# Fitting a minibinder to a YqgE/AlgH protein

The surface this minibinder covers centers on an exposed β-strand, bordered by aromatic side chains and loops rich in acidic residues. It belongs to a YqgE/AlgH family protein from Chitinophagaceae. The structures and binding effects described here are all computational predictions, not experimental measurements.

Target sequence: MQEGSIIISTAMLNDTAFDHAAVIITEHNEKGAMGYVFNKLFPRNFNELVEFKNAVPVPLYEGGPVQTDMLYFMHCRPDLIEGSDIVAKNICVNGDFKKAVQLLNNGTLTVDEVRLFIGYCGWDAGELEAEIEEGSWQLTNAPVDFVFSLEVAAMWNKLHTSYNI

Starting binder, 87 residues: MKFRGILMIVDFDNPEEVKKAFEKALETLKKFKKRVKESGDISESEAKNYLDMIDHLAENADEEFKKKFLEIKKEAEKLFEEVLKNQ

Structure prediction before any mutation:
Amino acid sequence: MQEGSIIISTAMLNDTAFDHAAVIITEHNEKGAMGYVFNKLFPRNFNELVEFKNAVPVPLYEGGPVQTDMLYFMHCRPDLIEGSDIVAKNICVNGDFKKAVQLLNNGTLTVDEVRLFIGYCGWDAGELEAEIEEGSWQLTNAPVDFVFSLEVAAMWNKLHTSYNI
Amino acid sequence: MKFRGILMIVDFDNPEEVKKAFEKALETLKKFKKRVKESGDISESEAKNYLDMIDHLAENADEEFKKKFLEIKKEAEKLFEEVLKNQ
């Protein structure tokens, strides 16, 4: 298990908030893990936030149950967005978000190169490993750029059938 | 874990939400201070995003909380300037 790993929920999590959830792991160390559910749309777009009503409509995603009053930013364009942290090949977090919005508005940055999350998933030390061992989550070998696909409805099934470990 | 938030979503017409936003911002600064004492490892990305988030909060808050957010910002700027220069 490493940063950039994609995991999926199993039947053990059916009828929970993680029913058919796909998660990208962005931090994993001795203090715990952090990631985002990337296949569950939030019911509002970015331009439905009051201060961004003039921005292009960019999808928002329900990233997880932790800090659901916070927005999180993931992208694959460190060449366009300065100050980004690289978490895995083709996966960056943070950077100059005001610049990112400008680039989205003028079309230089496209919606399949970013993902905006409301909230995140967190695990304390050893917790993610234990949940995988007990069968709540399944590892996949999917390439990391899978996370930016806009075809969210089919993601869990494709990961389950085509990228399982 | 590193600070990854870029924007706090707040109803600025609701004083309890603004107060909770201030408490969260202060708690986050305390976590930065603790991390500096233990390791001194704060990225430029974390620092910039935190300061930008505080600016957004200050710009939208009433005068009382605006002053409180700006005080947090000044304290954070001193912390980040010292840490990033010495890394």
């Amino acid at each position: 298990m490493q940063e950039g790993s994609i995991i999926i929920s199993t039947a053990m999590l059916n009828d929970t908030a993680f029913d058919h959830a796909a998660v990208i792991i962005t931090e994993h160390n001795e203090k715990g893990a952090m990631g985002y559910v990337f296949n569950k749309l939030f019911p509002r777009n970015f331009n439905e936030l009051v201060e961004f009503k003039n921005a292009v409509p960019v999808p928002l995603y329900e990233g997880g149950p932790v800090q659901t009053d916070m927005l999180y930013f993931m992208h694959c364009r460190p060449d366009l967005i300065e100050g980004s942290d690289i978490v895995a090949k083709n996966i960056c977090v943070n950077g100059d978000f005001k610049k990112a919005v400008q680039l989205l508005n003028n079309g230089t940055l496209t919606v399949d190169e970013v993902r905006l999350f409301i909230g995140y998933c967190g695990w304390d030390a050893g917790e993610l490993e234990a949940e995988i061992e007990e069968g709540s989550w399944q590892l996949t070998n999917a390439p990391v750029d899978f996370v930016f696909s806009l075809e969210v409805a089919a993601m869990w099934n494709k990961l389950h059938t085509s990228y399982n470990i | 874990m590193k600070f990854r938030g870029i924007l706090m979503i707040v109803d600025f017409d609701n004083p309890e939400e603004v107060k909770k936003a201030f408490e969260k911002a202060l708690e986050t600064l305390k976590k930065f201070k603790k991390r500096v004492k233990e390791s001194g490892d704060i990225s430029e990305s974390e620092a910039k995003n935190y300061l930008d988030m505080i600016d957004h909060l200050a710009e939208n808050a009433d005068e009382e909380f605006k002053k409180k957010f700006l005080e947090i910002k000044k304290e954070a700027e001193k912390l980040f300037e010292e840490v990033l220069k010495n890394q």

Binder residues I6 and L7 pair with the target strand through backbone hydrogen bonds to L71, and I9 continues the pairing with target D69. The binder's N-terminal loop and two helices touch the surrounding surface. Each variant changes the binder and is compared with the best design so far.

## 1. What do I9D and S43Y do together?

The pair is predicted to be strongly deleterious. Binder I9 packs against target D69 and bonds to its backbone, while binder S43 only grazes D85. The variant has no reliable pose. An aspartate beside D69 could cause repulsion, but the bulky tyrosine may also contribute.

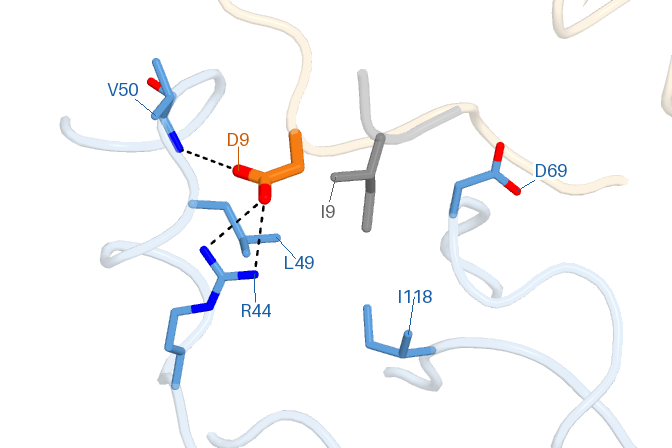
I9D near target R44, L49, V50, D69 and I118, with the old side chain gray, the new one orange and target residues blue. These views use one predicted model apiece and draw its polar contacts as dashes; the description keeps to bonds found in a majority of the models.

## 2. What happens with R4G?

R4G is expected to reduce affinity. The arginine, in the binder's N-terminal loop, forms salt bridges with target E27 and D85 and lies against M34, Y72 and V93. Glycine merely brushes Y72 and N94, so losing both charge and packing is the likely cost.

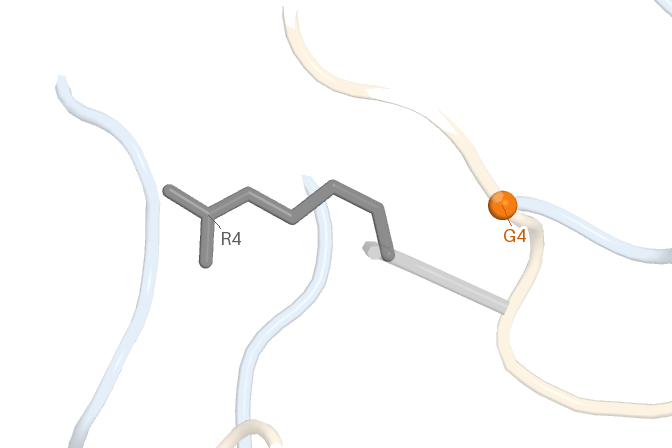
R4G, with the earlier binder laid onto the variant's pose.

## 3. How does G5P fare?

This substitution is predicted to be beneficial. Just before the binder's strand, glycine makes little contact, whereas proline rests on target M70 and Y72. Its ring may also stiffen the backbone for strand pairing. Binder E59 gains a salt bridge to target K98, though binder F3 and M53 leave M70. G5P is carried forward.

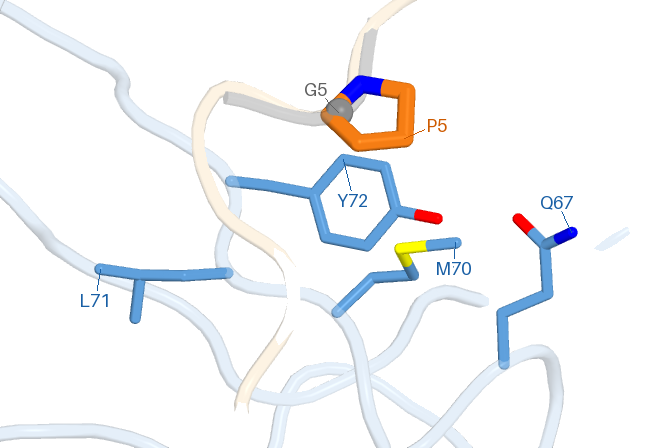
G5P beside target Q67, M70, L71 and Y72.

## 4. What is the effect of R4Y?

A large drop in affinity is expected. Tyrosine packs on target N94 but gives up the arginine's salt bridges and its packing on M34, Y72 and V93. Binder K2 picks up target D85, apparently without making up the loss.

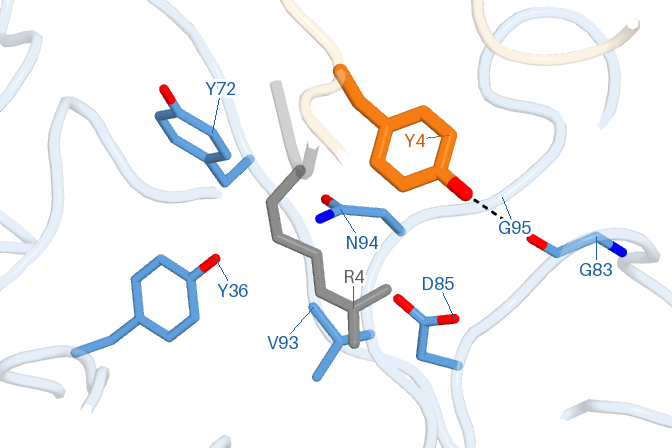
R4Y among target Y36, Y72, D85, V93 and N94.

## 5. What about K2F with R4K?

Together they are predicted to be highly deleterious. Lysine at position 4 keeps the salt bridges to target E27 and D85 but loses V93. Phenylalanine at position 2 loses the backbone hydrogen bond to E27 and finds no lasting partner. Keeping a positive charge at position 4 seems insufficient here, although either substitution could be responsible.

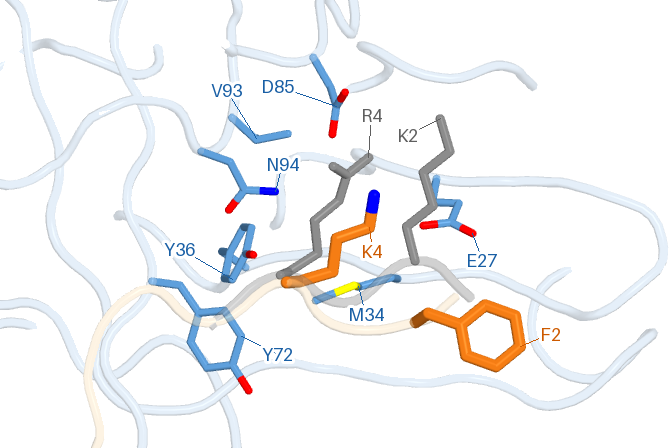
R4K and K2F, with target E27, M34, Y72, D85 and V93.

## 6. What does H56K do?

H56K is expected to reduce affinity sharply. The histidine, on the binder's second helix, lies against target E51, and with lysine the model finds no dependable pose. Repulsion from nearby target K98 is conceivable, but the contacts do not settle the cause.

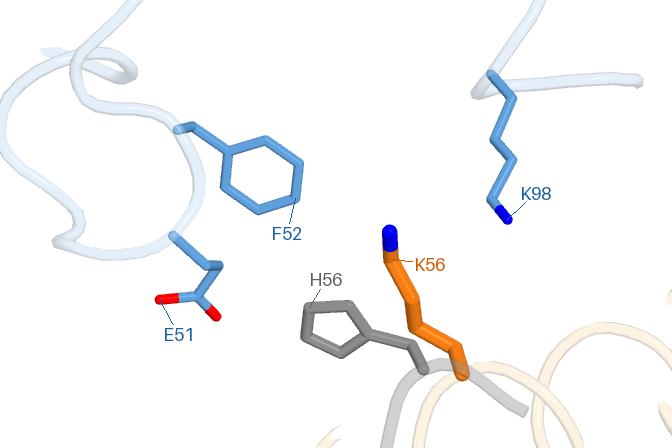
H56K laid onto the earlier design's pose, near target E51, F52 and K98.

## 7. How does L7A compare?

The prediction is neutral. The leucine, in the binder's strand, touches target F52, L71 and F97. Alanine loses F97 but retains the others, along with the backbone pairing to L71, which may matter more than side-chain size. The best design so far keeps leucine.

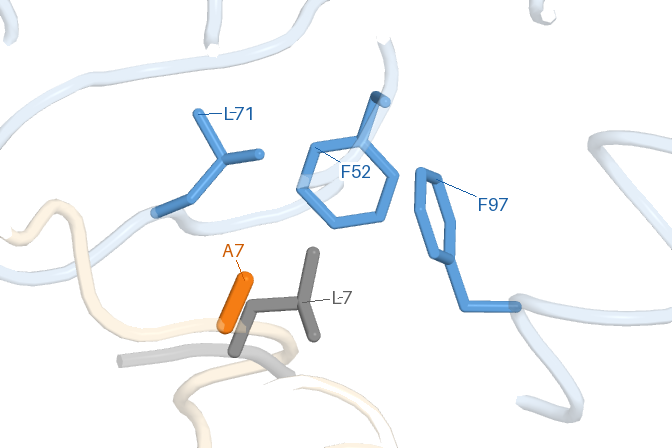
L7A facing target F52, L71 and F97.

## 8. What if L7A comes with K24D?

This combination is predicted to be deleterious. A7 behaves as before, but on the binder's first helix, K24's salt bridge to target D69 gives way to neighboring negative charges. Binder K20 reaches D69 instead. Since L7A alone is neutral, the charge reversal is the probable cause.

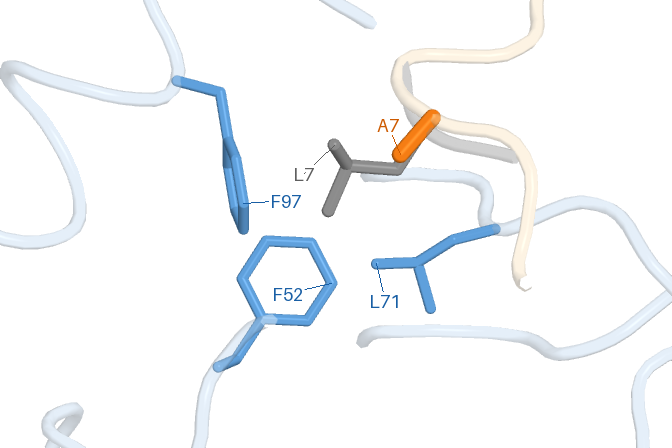
L7A in this double variant, with target F52, L71 and F97.

## 9. What follows from I9Y?

Predicted affinity falls steeply. Tyrosine keeps the backbone bond to target D69, adds a hydrogen bond to R44 and packs on L49. However, the binder shifts, and its R4 loses target D85 and V93. The ring may be too large to fit without disturbing the rest of the interface.

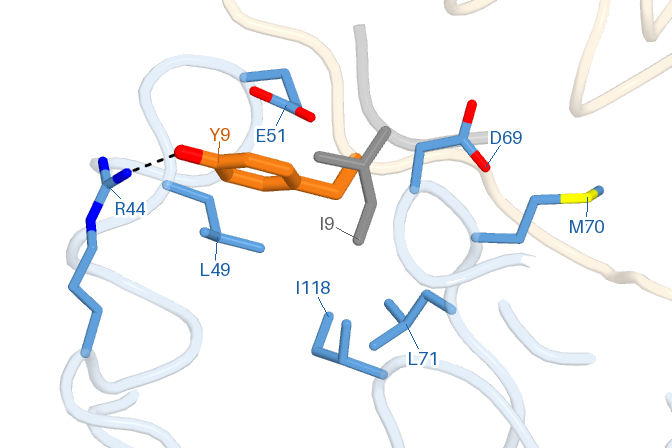
I9Y amid target R44, L49, D69, M70 and I118.

## 10. How do R4V and K24E combine?

They are predicted to be strongly deleterious. Valine scarcely reaches target Y72 and N94, and the arginine's salt bridges disappear. Glutamate touches target M70 but puts its negative charge near D69, and the pose moves. Both changes remove complementary charges, so their shares cannot be separated.

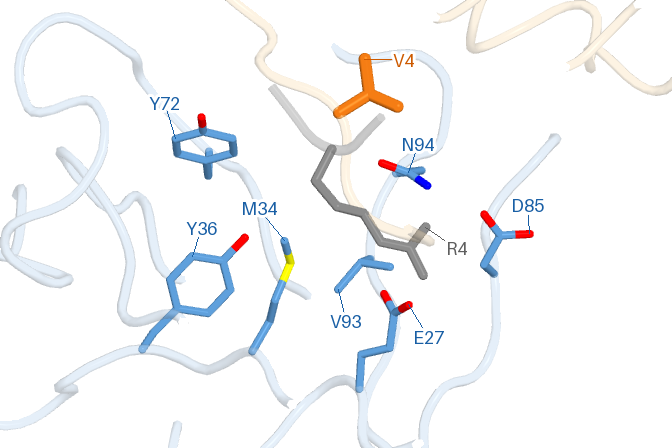
R4V, with target E27, M34, Y72, D85 and N94.

## 11. What comes of P5H and I6N?

The variant is expected to lose much of its affinity. Binder P5 covers target M70 and Y72, and I6 packs against L71, Y72, F73 and F97. With both replaced, no convincing pose emerges. Polar side chains probably suit this hydrophobic patch poorly, and losing proline's rigidity may add to the cost.

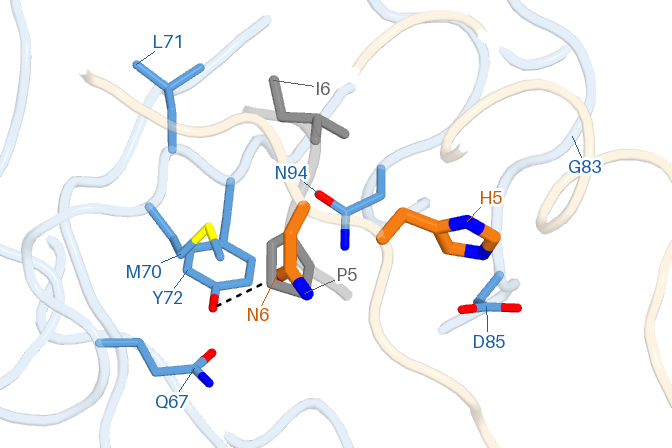
P5H and I6N near target M70, L71, Y72 and N94.

## 12. Where do I6V and H56N lead?

These substitutions are expected to enhance affinity. Valine, which favors β-strands, preserves the backbone pairing and the packing on target L71, F73 and F97, while releasing Y72. Asparagine trades histidine's contact with target E51 for a faint one with F52. Meanwhile, binder I9 gains target L49 and binder F12 gains E51. Smaller side chains may let the binder settle better, but neither is tested alone. Both are kept.

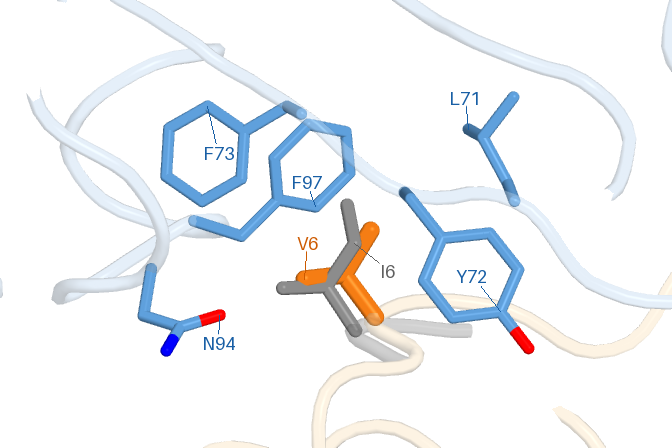
I6V beside target L71, Y72, F73 and F97.

## 13. What do K48E and N56Y change?

The predicted effect is severely deleterious. On the binder's second helix, K48 forms a salt bridge with target D96, and glutamate sets like charges together there. Y56 packs on and hydrogen-bonds to target E51, while binder F12 loses that contact. Repulsion, competition for E51 or both could explain the result.

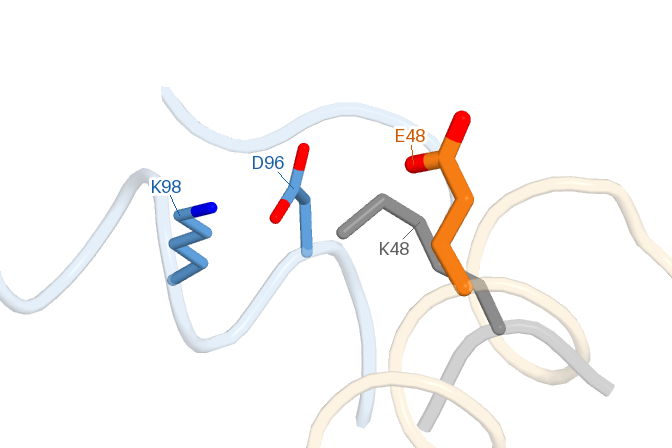
K48E near target D96 and K98.

## 14. How do F12Y and E44P perform?

The pair is predicted to be beneficial. In the loop after the binder's strand, tyrosine retains phenylalanine's packing on target V50 and E51 and adds a hydrogen bond to E51. Position 44 has no persistent target contact before or after, though proline might steady the start of the second helix. The gain cannot be assigned to either alone, and both are carried forward.

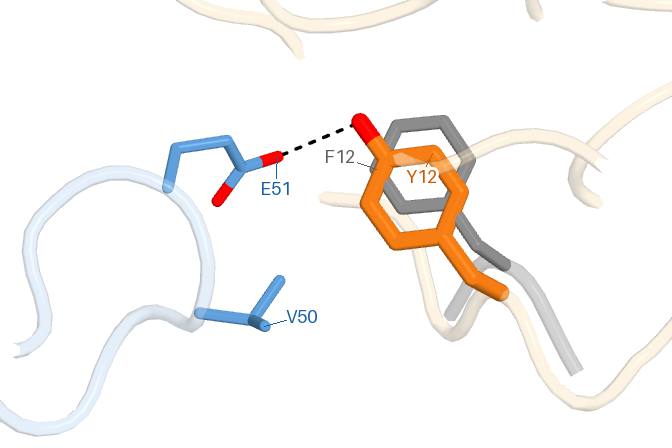
F12Y against target V50 and E51.

## 15. What is the result of F3L?

F3L is predicted to be neutral. In the best design so far, binder F3 sits among target T26, M34, G35, Y36, Y72 and Y120. Leucine keeps most of this packing, exchanging G35 for V93, which suggests that either hydrophobic side chain can fill the site. Phenylalanine stays.

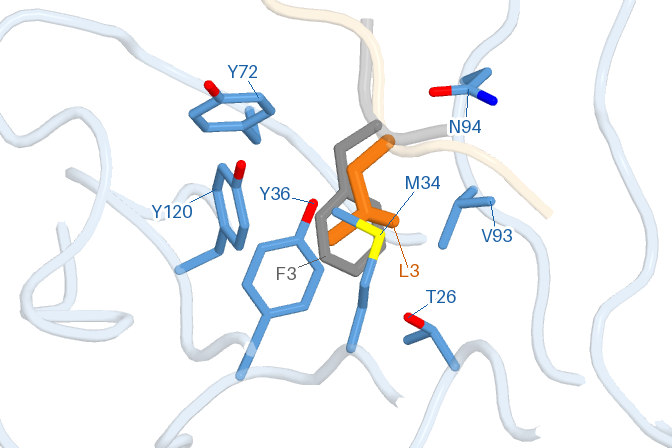
F3L among target T26, M34, Y36, Y72, V93 and Y120.

## What does this target want from a binder?

The best design overall is variant 14, carrying G5P, I6V, F12Y, E44P and H56N. It has a confidently modelled interface and is predicted to bind far better than the starting design.

Final sequence: MKFRPVLMIVDYDNPEEVKKAFEKALETLKKFKKRVKESGDISPSEAKNYLDMIDNLAENADEEFKKKFLEIKKEAEKLFEEVLKNQ

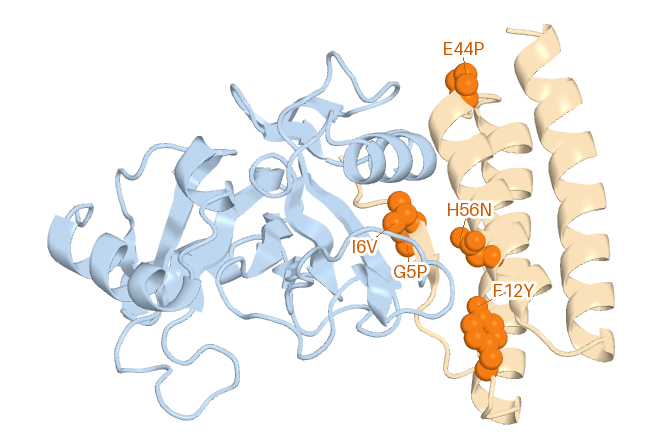
The final complex, with the target pale blue, the binder pale orange and side chains that differ from the start as orange spheres.

The predictions favor a binder strand paired with target L71 and D69, supported by compact nonpolar side chains: proline at 5, valine at 6 and isoleucine at 9. Position 7 tolerates leucine or alanine. Position 3 takes phenylalanine or leucine against the target's aromatic patch, and tyrosine at 12 suits target V50 and E51.

Around that core, the models favor lysines at binder positions 24 and 48, opposite target D69 and D96, and accept asparagine at 56. Every variant replacing binder R4 fares worse, although in the final model it contacts target N94 without its earlier salt bridges, leaving its role uncertain.

The predictions argue against acidic residues facing target D69 or D96, tyrosine at binder position 9, lysine at 56, and making positions 5 and 6 polar together.